# Side-chain replacements in a nanobody against a universal stress family protein

The target was a putative universal stress family protein from Nitrososphaera.

Target sequence: MAKPILVPHDGTEMSDRALDKAIEFARVLKSEIIIVHIVDSRFVPPSATLGLISEKTTLENAKTQLIRILKTGAEIMLKDRIQKAREGGVSARFLLGVGSPAEEIVSIANAEKAEMIIIGSRQLKATKMITLGSIARRVSETASCPVMIIR

Starting nanobody, numbered sequentially along the chain: QVQLQESGGGLVQAGGSLRLSCAASGNTRYIYSMGWYRQAPGKERELVAGITDDGSTNYADSVKGRFTISRDNAKNTVYLQMNSLKPEDTAVYYCAVGASVSVSSTLGFAYWGQGTQVTVSS

Computed backbone of the complex, before any changes:
Amino acid sequence: MAKPILVPHDGTEMSDRALDKAIEFARVLKSEIIIVHIVDSRFVPPSATLGLISEKTTLENAKTQLIRILKTGAEIMLKDRIQKAREGGVSARFLLGVGSPAEEIVSIANAEKAEMIIIGSRQLKATKMITLGSIARRVSETASCPVMIIR
Amino acid sequence: QVQLQESGGGLVQAGGSLRLSCAASGNTRYIYSMGWYRQAPGKERELVAGITDDGSTNYADSVKGRFTISRDNAKNTVYLQMNSLKPEDTAVYYCAVGASVSVSSTLGFAYWGQGTQVTVSS
């Protein structure tokens, strides 16, 4: 069975370009695409910012609900991209996680025995310059499979 | 990789009961939802029941009141208790698990079992 191609996706145009390239390669390799989004757990507000929550249990419940909301939004985006891949003639599924994006992406690639990771670069909105981005850099430094960065 | 082991299918007379089980093993870290789908010959695969990690459930109208889904998160196992079985419940039943926060679509399920046959004789 052909090894899957892993495509991290954050809903941006650069991630869409990575997905387009992955569809092209997956057709040739007869590989499945796994589209991955990681809700970055570092963006959950600290307890001091919430102000109204004094109990540890109430604070943890609020954090859990926020993460669930973020997962719901990510799922909508991911389902749309699954359809795009399937319309391109490629089998696709998604995984959704919570944590540190680069670490989770590499962990998933290892666990799924991915053939490669195809990941988008970052476009700076003010200048439209394309940079490697911290997530792509960290993934390329720590992955044990080939990493293709799409500019 | 996630492996799904289904069990509990078989032949039963109408009005009888069966309990299906599906245990997920391997990289289960990203499993949020678990569910059961079925496919009768010549028909498309359809939702039977699904359950999320917060306990929310969804049932096909044709099985409401007869089937009960439950899960054991510690064992990564989903169960389907099927009561008052009818011949039209005859199908291959597939366990599915995935990252979906809703069980209304197959698109949210990343891993599928091989299926277990349920046959209800009249």

All structures and effects on binding described here were computed, not measured.

## Round 1: S105→G

S105, in the nanobody's CDR3 loop, only grazed target K79. Replacing it with glycine was expected to reduce affinity sharply, and the starting sequence remained the working design. No reliable binding pose emerged. So faint a contact hardly explained the loss, although glycine may have made the loop too flexible here.

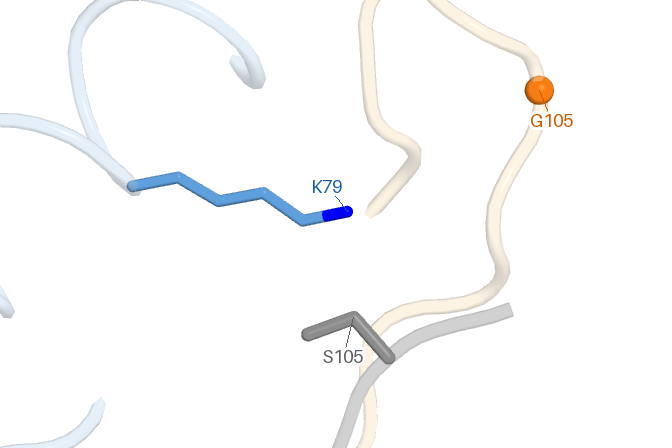
S105→G laid onto the earlier pose near target K79, with the old side chain gray, the new one orange and target residues blue. These views use one predicted model apiece and draw its polar contacts as dashes; only those that persist from model to model count as bonds in the text.

## Round 2: G108→M

CDR3 residue G108 had only marginal contact with target K79 and F94. Methionine was expected to enhance affinity and joined the working design.

M108 packed against K79 and I82 on a target helix and F94 on a strand. Its long, flexible, nonpolar side chain probably filled space that glycine had left empty. Nanobody Y32 also gained packing on target L96, while nanobody A99, V101 and L107 lost contact with target L96, T72 and Q83, respectively.

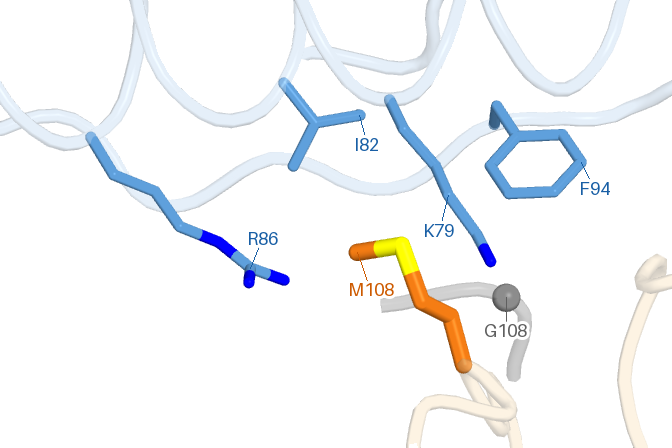
G108→M with target K79, I82, R86 and F94.

## Round 3: S102→N

S102 in CDR3 brushed against target E75. With asparagine, predicted affinity was essentially unchanged, so serine stayed. N102 touched E75 just as lightly, suggesting that the larger polar group had found nothing useful to do.

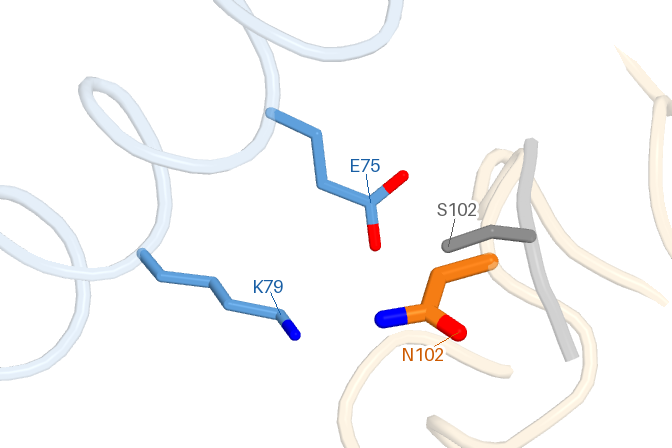
S102→N with target E75 and K79.

## Round 4: Y111→D

Y111 in CDR3 formed hydrogen bonds with target R93 and E112. Aspartate was expected to reduce affinity greatly and was discarded.

The variant could not be placed confidently on the target. Although aspartate can pair with arginine, it probably lacked tyrosine's reach, and its negative charge may have repelled E112.

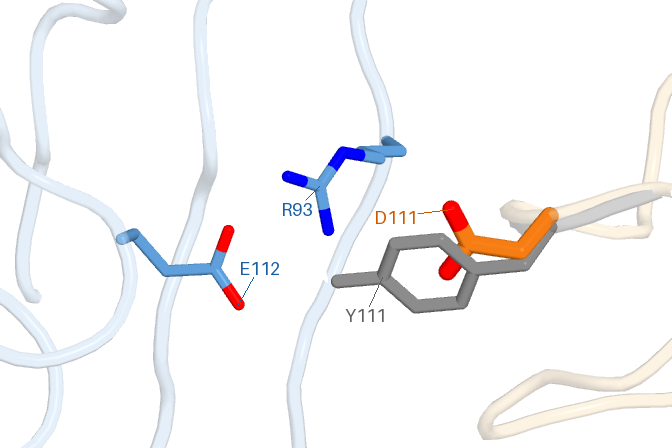
Y111→D laid onto the earlier pose, with target R93 and E112.

## Round 5: A110→D

The neighboring CDR3 residue, A110, made scant contact with target R93. This replacement was expected to enhance affinity substantially, and it was carried forward.

D110 packed against R93. No salt bridge appeared at this stage, but a negative charge beside the arginine was plausibly favorable. Changes elsewhere may have contributed: nanobody Y30 gained packing on target L95 and L96, and nanobody S102 gained a backbone hydrogen bond to target E75. Nanobody Y111 lost its hydrogen bond to R93.

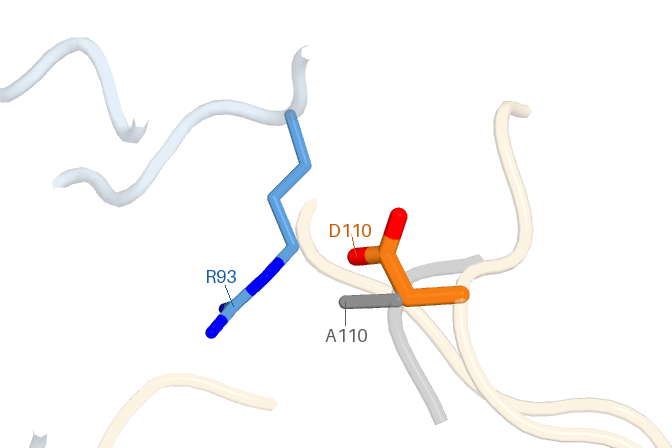
A110→D with target R93.

## Round 6: M108→I

Nanobody M108 lay against target K79, I82 and F94. A large drop in affinity was predicted for isoleucine, so methionine was retained.

No dependable pose was found. Both residues are nonpolar, which pointed to shape as the cause. Isoleucine is shorter and branches next to the backbone, so it may have crowded a spot that accommodated both glycine and unbranched methionine.

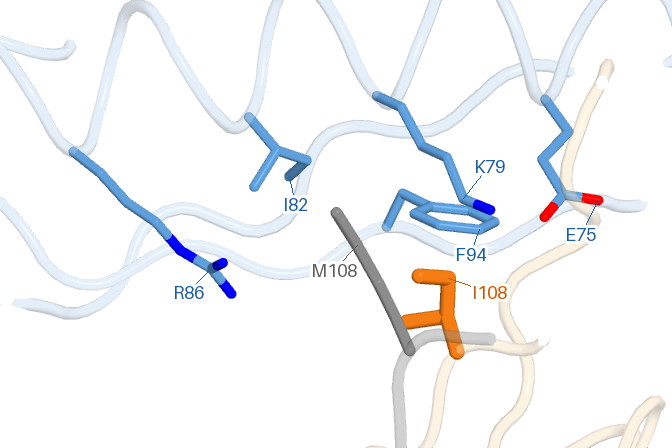
M108→I laid onto the earlier pose, with target E75, K79, I82, R86 and F94.

## Round 7: R29→E + Y30→Q + S100→E

In CDR1, R29 formed a salt bridge with target E104, while Y30 hydrogen-bonded to E104 and packed on target L95, L96, G97 and I108. In CDR3, S100 hydrogen-bonded to target E75. Together, the replacements were expected to reduce affinity severely, and none was kept.

The predicted complex was unreliable. Two new negative charges stood where target glutamates had been engaged, and an aromatic packing surface was gone. Any of these changes could have been responsible.

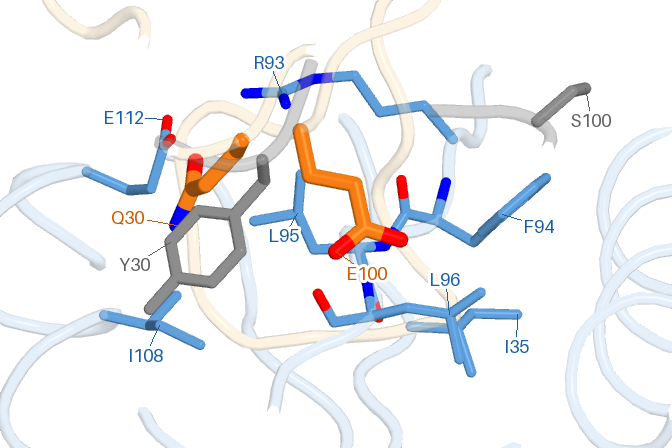
Y30→Q + S100→E laid onto the earlier pose, with target I35, R93, F94, L95, L96, I108 and E112.

## Round 8: D54→I

D54 in CDR2 packed against R68, on a target helix, and formed a salt bridge with it. Isoleucine was expected to reduce affinity considerably, leaving the working design as it was. The variant had no convincing pose, probably because a hydrocarbon side chain could not replace the charge pairing.

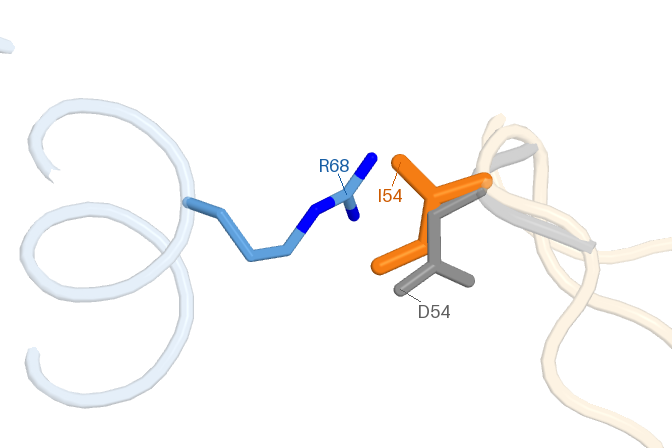
D54→I laid onto the earlier pose, with target R68.

## Round 9: R29→A

Nanobody R29, the salt-bridge partner of target E104, was now replaced on its own. Predicted affinity fell steeply, and arginine stayed.

Again the binding pose was uncertain. Alanine added neither bulk nor an opposing charge, so simply losing the long, positive side chain appeared to be enough. That loss alone could also have accounted for round 7.

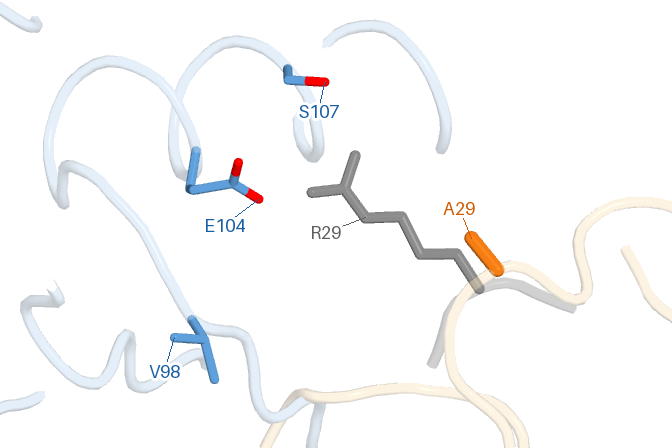
R29→A laid onto the earlier pose, with target V98, E104 and S107.

## Round 10: D54→G

This replacement removed the nanobody side chain that paired with target R68. It was expected to reduce affinity markedly and was set aside.

Glycine, like isoleucine, gave no trustworthy pose. Since a tiny residue and a bulky one fared alike, the missing carboxylate was the simplest shared explanation.

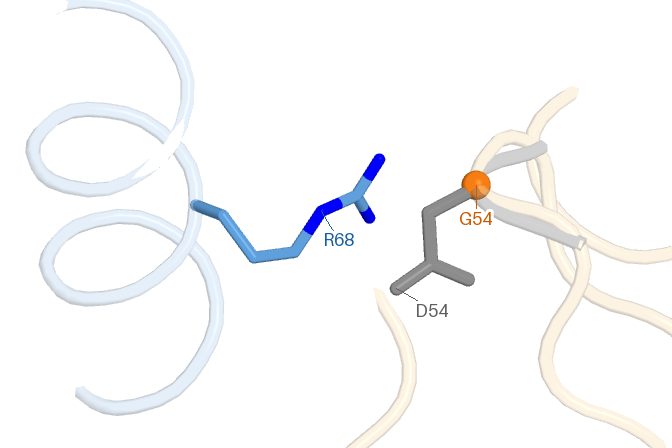
D54→G laid onto the earlier pose, with target R68.

## Round 11: R29→T + S100→R + D110→K

Nanobody R29 paired with target E104, nanobody S100 hydrogen-bonded to target E75, and nanobody D110 rested against target R93. The combination was expected to reduce affinity drastically, so all three residues were retained.

No well-defined complex was predicted. Threonine gave up the salt bridge at position 29, and lysine probably brought a like charge close to R93. Arginine at position 100 might in principle have paired with E75, but its own effect could not be separated from the others.

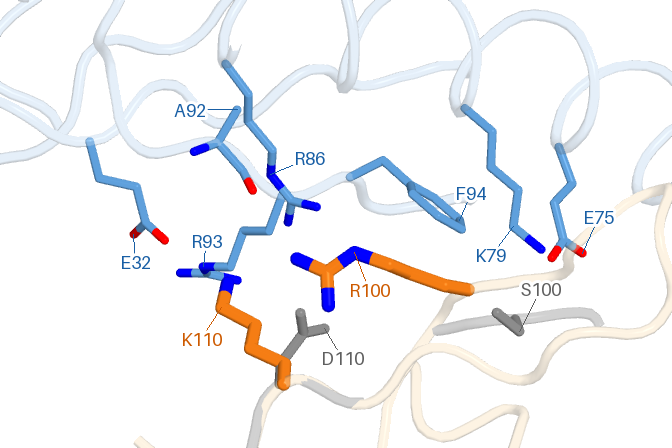
S100→R + D110→K laid onto the earlier pose, with target E32, E75, K79, R86, A92, R93 and F94.

## Round 12: Y32→F

Y32 in CDR1 packed on target L96 and hydrogen-bonded to its backbone. Phenylalanine was expected to reduce affinity and was not adopted.

F32 preserved the packing but lost the hydrogen bond. The two side chains differ only by a hydroxyl, so this bond to the target strand probably contributed something that the ring alone could not.

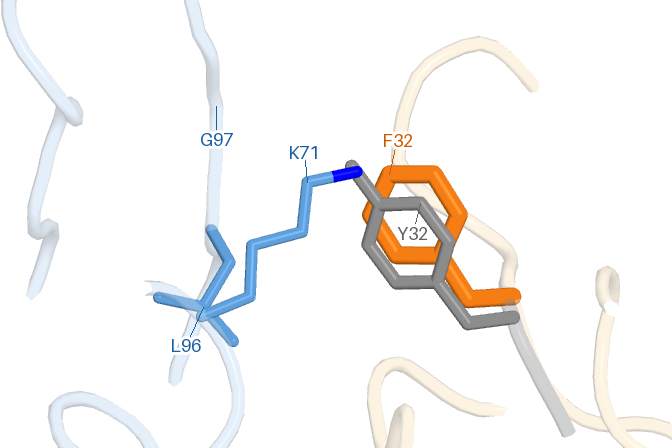
Y32→F with target K71, L96 and G97.

## Round 13: Y30→W + A99→P + T106→G

In CDR1, Y30 contacted target L95, L96, G97 and I108 and hydrogen-bonded to target E104. In CDR3, A99 packed on target F94, and T106 made a backbone hydrogen bond to target K79. The three replacements were expected to enhance affinity greatly, and all entered the working design.

W30 kept a hydrogen bond to E104 but exchanged the strand contacts for packing along a target helix, at S107, I108 and A111. P99 touched both F94 and L95, and G106 preserved the backbone bond to K79. Nanobody S105 also gained a backbone hydrogen bond to K79, and nanobody D110 now formed a salt bridge with target R93.

The broader tryptophan ring may have suited the helix surface, while proline and glycine may have reshaped CDR3. No single replacement could be given the credit.

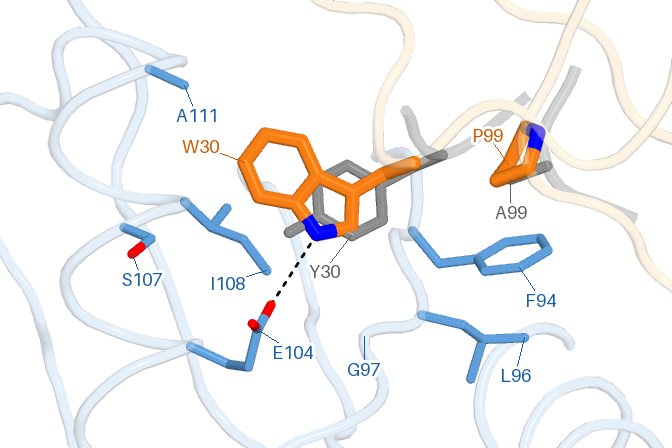
Y30→W + A99→P with target F94, L96, G97, E104, S107, I108 and A111.

## Round 14: P99→F

Nanobody P99 sat against target F94 and L95. For phenylalanine, the prediction was a major reduction in affinity, and proline was kept.

The variant lacked a credible pose. Alanine and proline had both fitted here, so the large ring probably exceeded the available room, despite its nonpolar surroundings.

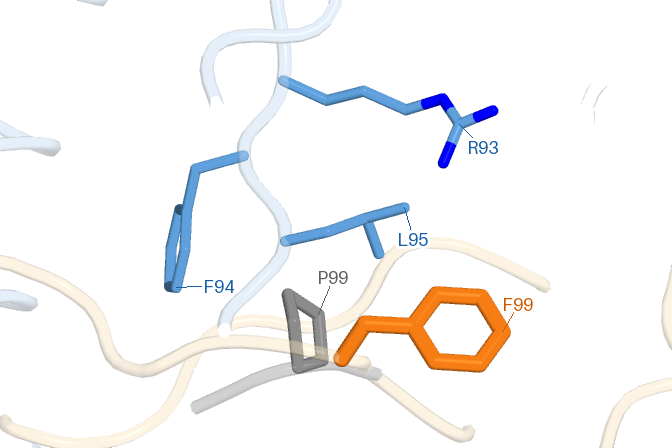
P99→F laid onto the earlier pose, with target R93, F94 and L95.

## Round 15: T52→K

T52 in CDR2 made only glancing contact with target R68. Lysine was expected to reduce affinity strongly and was rejected.

Its pose could not be established. A long, positive side chain may have repelled R68 or disturbed that arginine's pairing with nanobody D54.

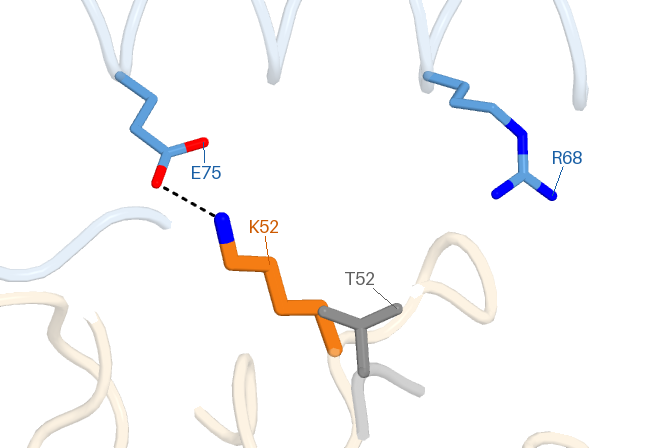
T52→K with target R68 and E75.

## The resulting design

The best design came from round 13 and carried Y30→W + A99→P + T106→G + G108→M + A110→D. It had a confidently modelled interface and was expected to bind far more tightly than the starting nanobody.

Final sequence: QVQLQESGGGLVQAGGSLRLSCAASGNTRWIYSMGWYRQAPGKERELVAGITDDGSTNYADSVKGRFTISRDNAKNTVYLQMNSLKPEDTAVYYCAVGPSVSVSSGLMFDYWGQGTQVTVSS

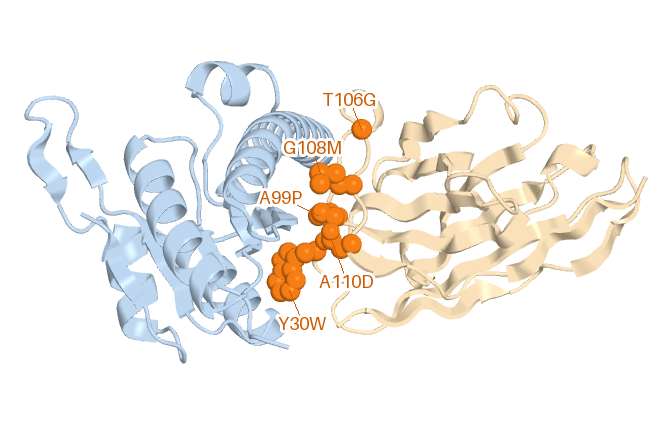
The final complex, with the target pale blue, the nanobody pale orange and side chains that differ from the start shown as orange spheres.

## What this target wants from a binder

The predictions favored complementary charges at three sites: nanobody R29 against target E104, D54 against target R68, and D110 against target R93. Nanobody D53 also paired with target R68 and K71, although it was never varied.

Packing favored particular shapes: unbranched methionine at nanobody position 108 against target K79 and F94, and a compact residue at 99 against target F94 and L95. Aromatic CDR1 residues combined packing with hydrogen bonds, Y32 at target L96 and W30 along the helix bearing target E104 and I108. Nanobody S100, V101, S102, S105 and G106 supplied hydrogen bonds to target E75 or K79, mostly involving backbone atoms.

The predictions argued against removing the charges at nanobody positions 29 and 54 or the hydroxyl at 32. They also disfavored lysine at 52, phenylalanine at 99, glycine at 105, isoleucine at 108 and, in the earlier design where it was tried, aspartate at 111.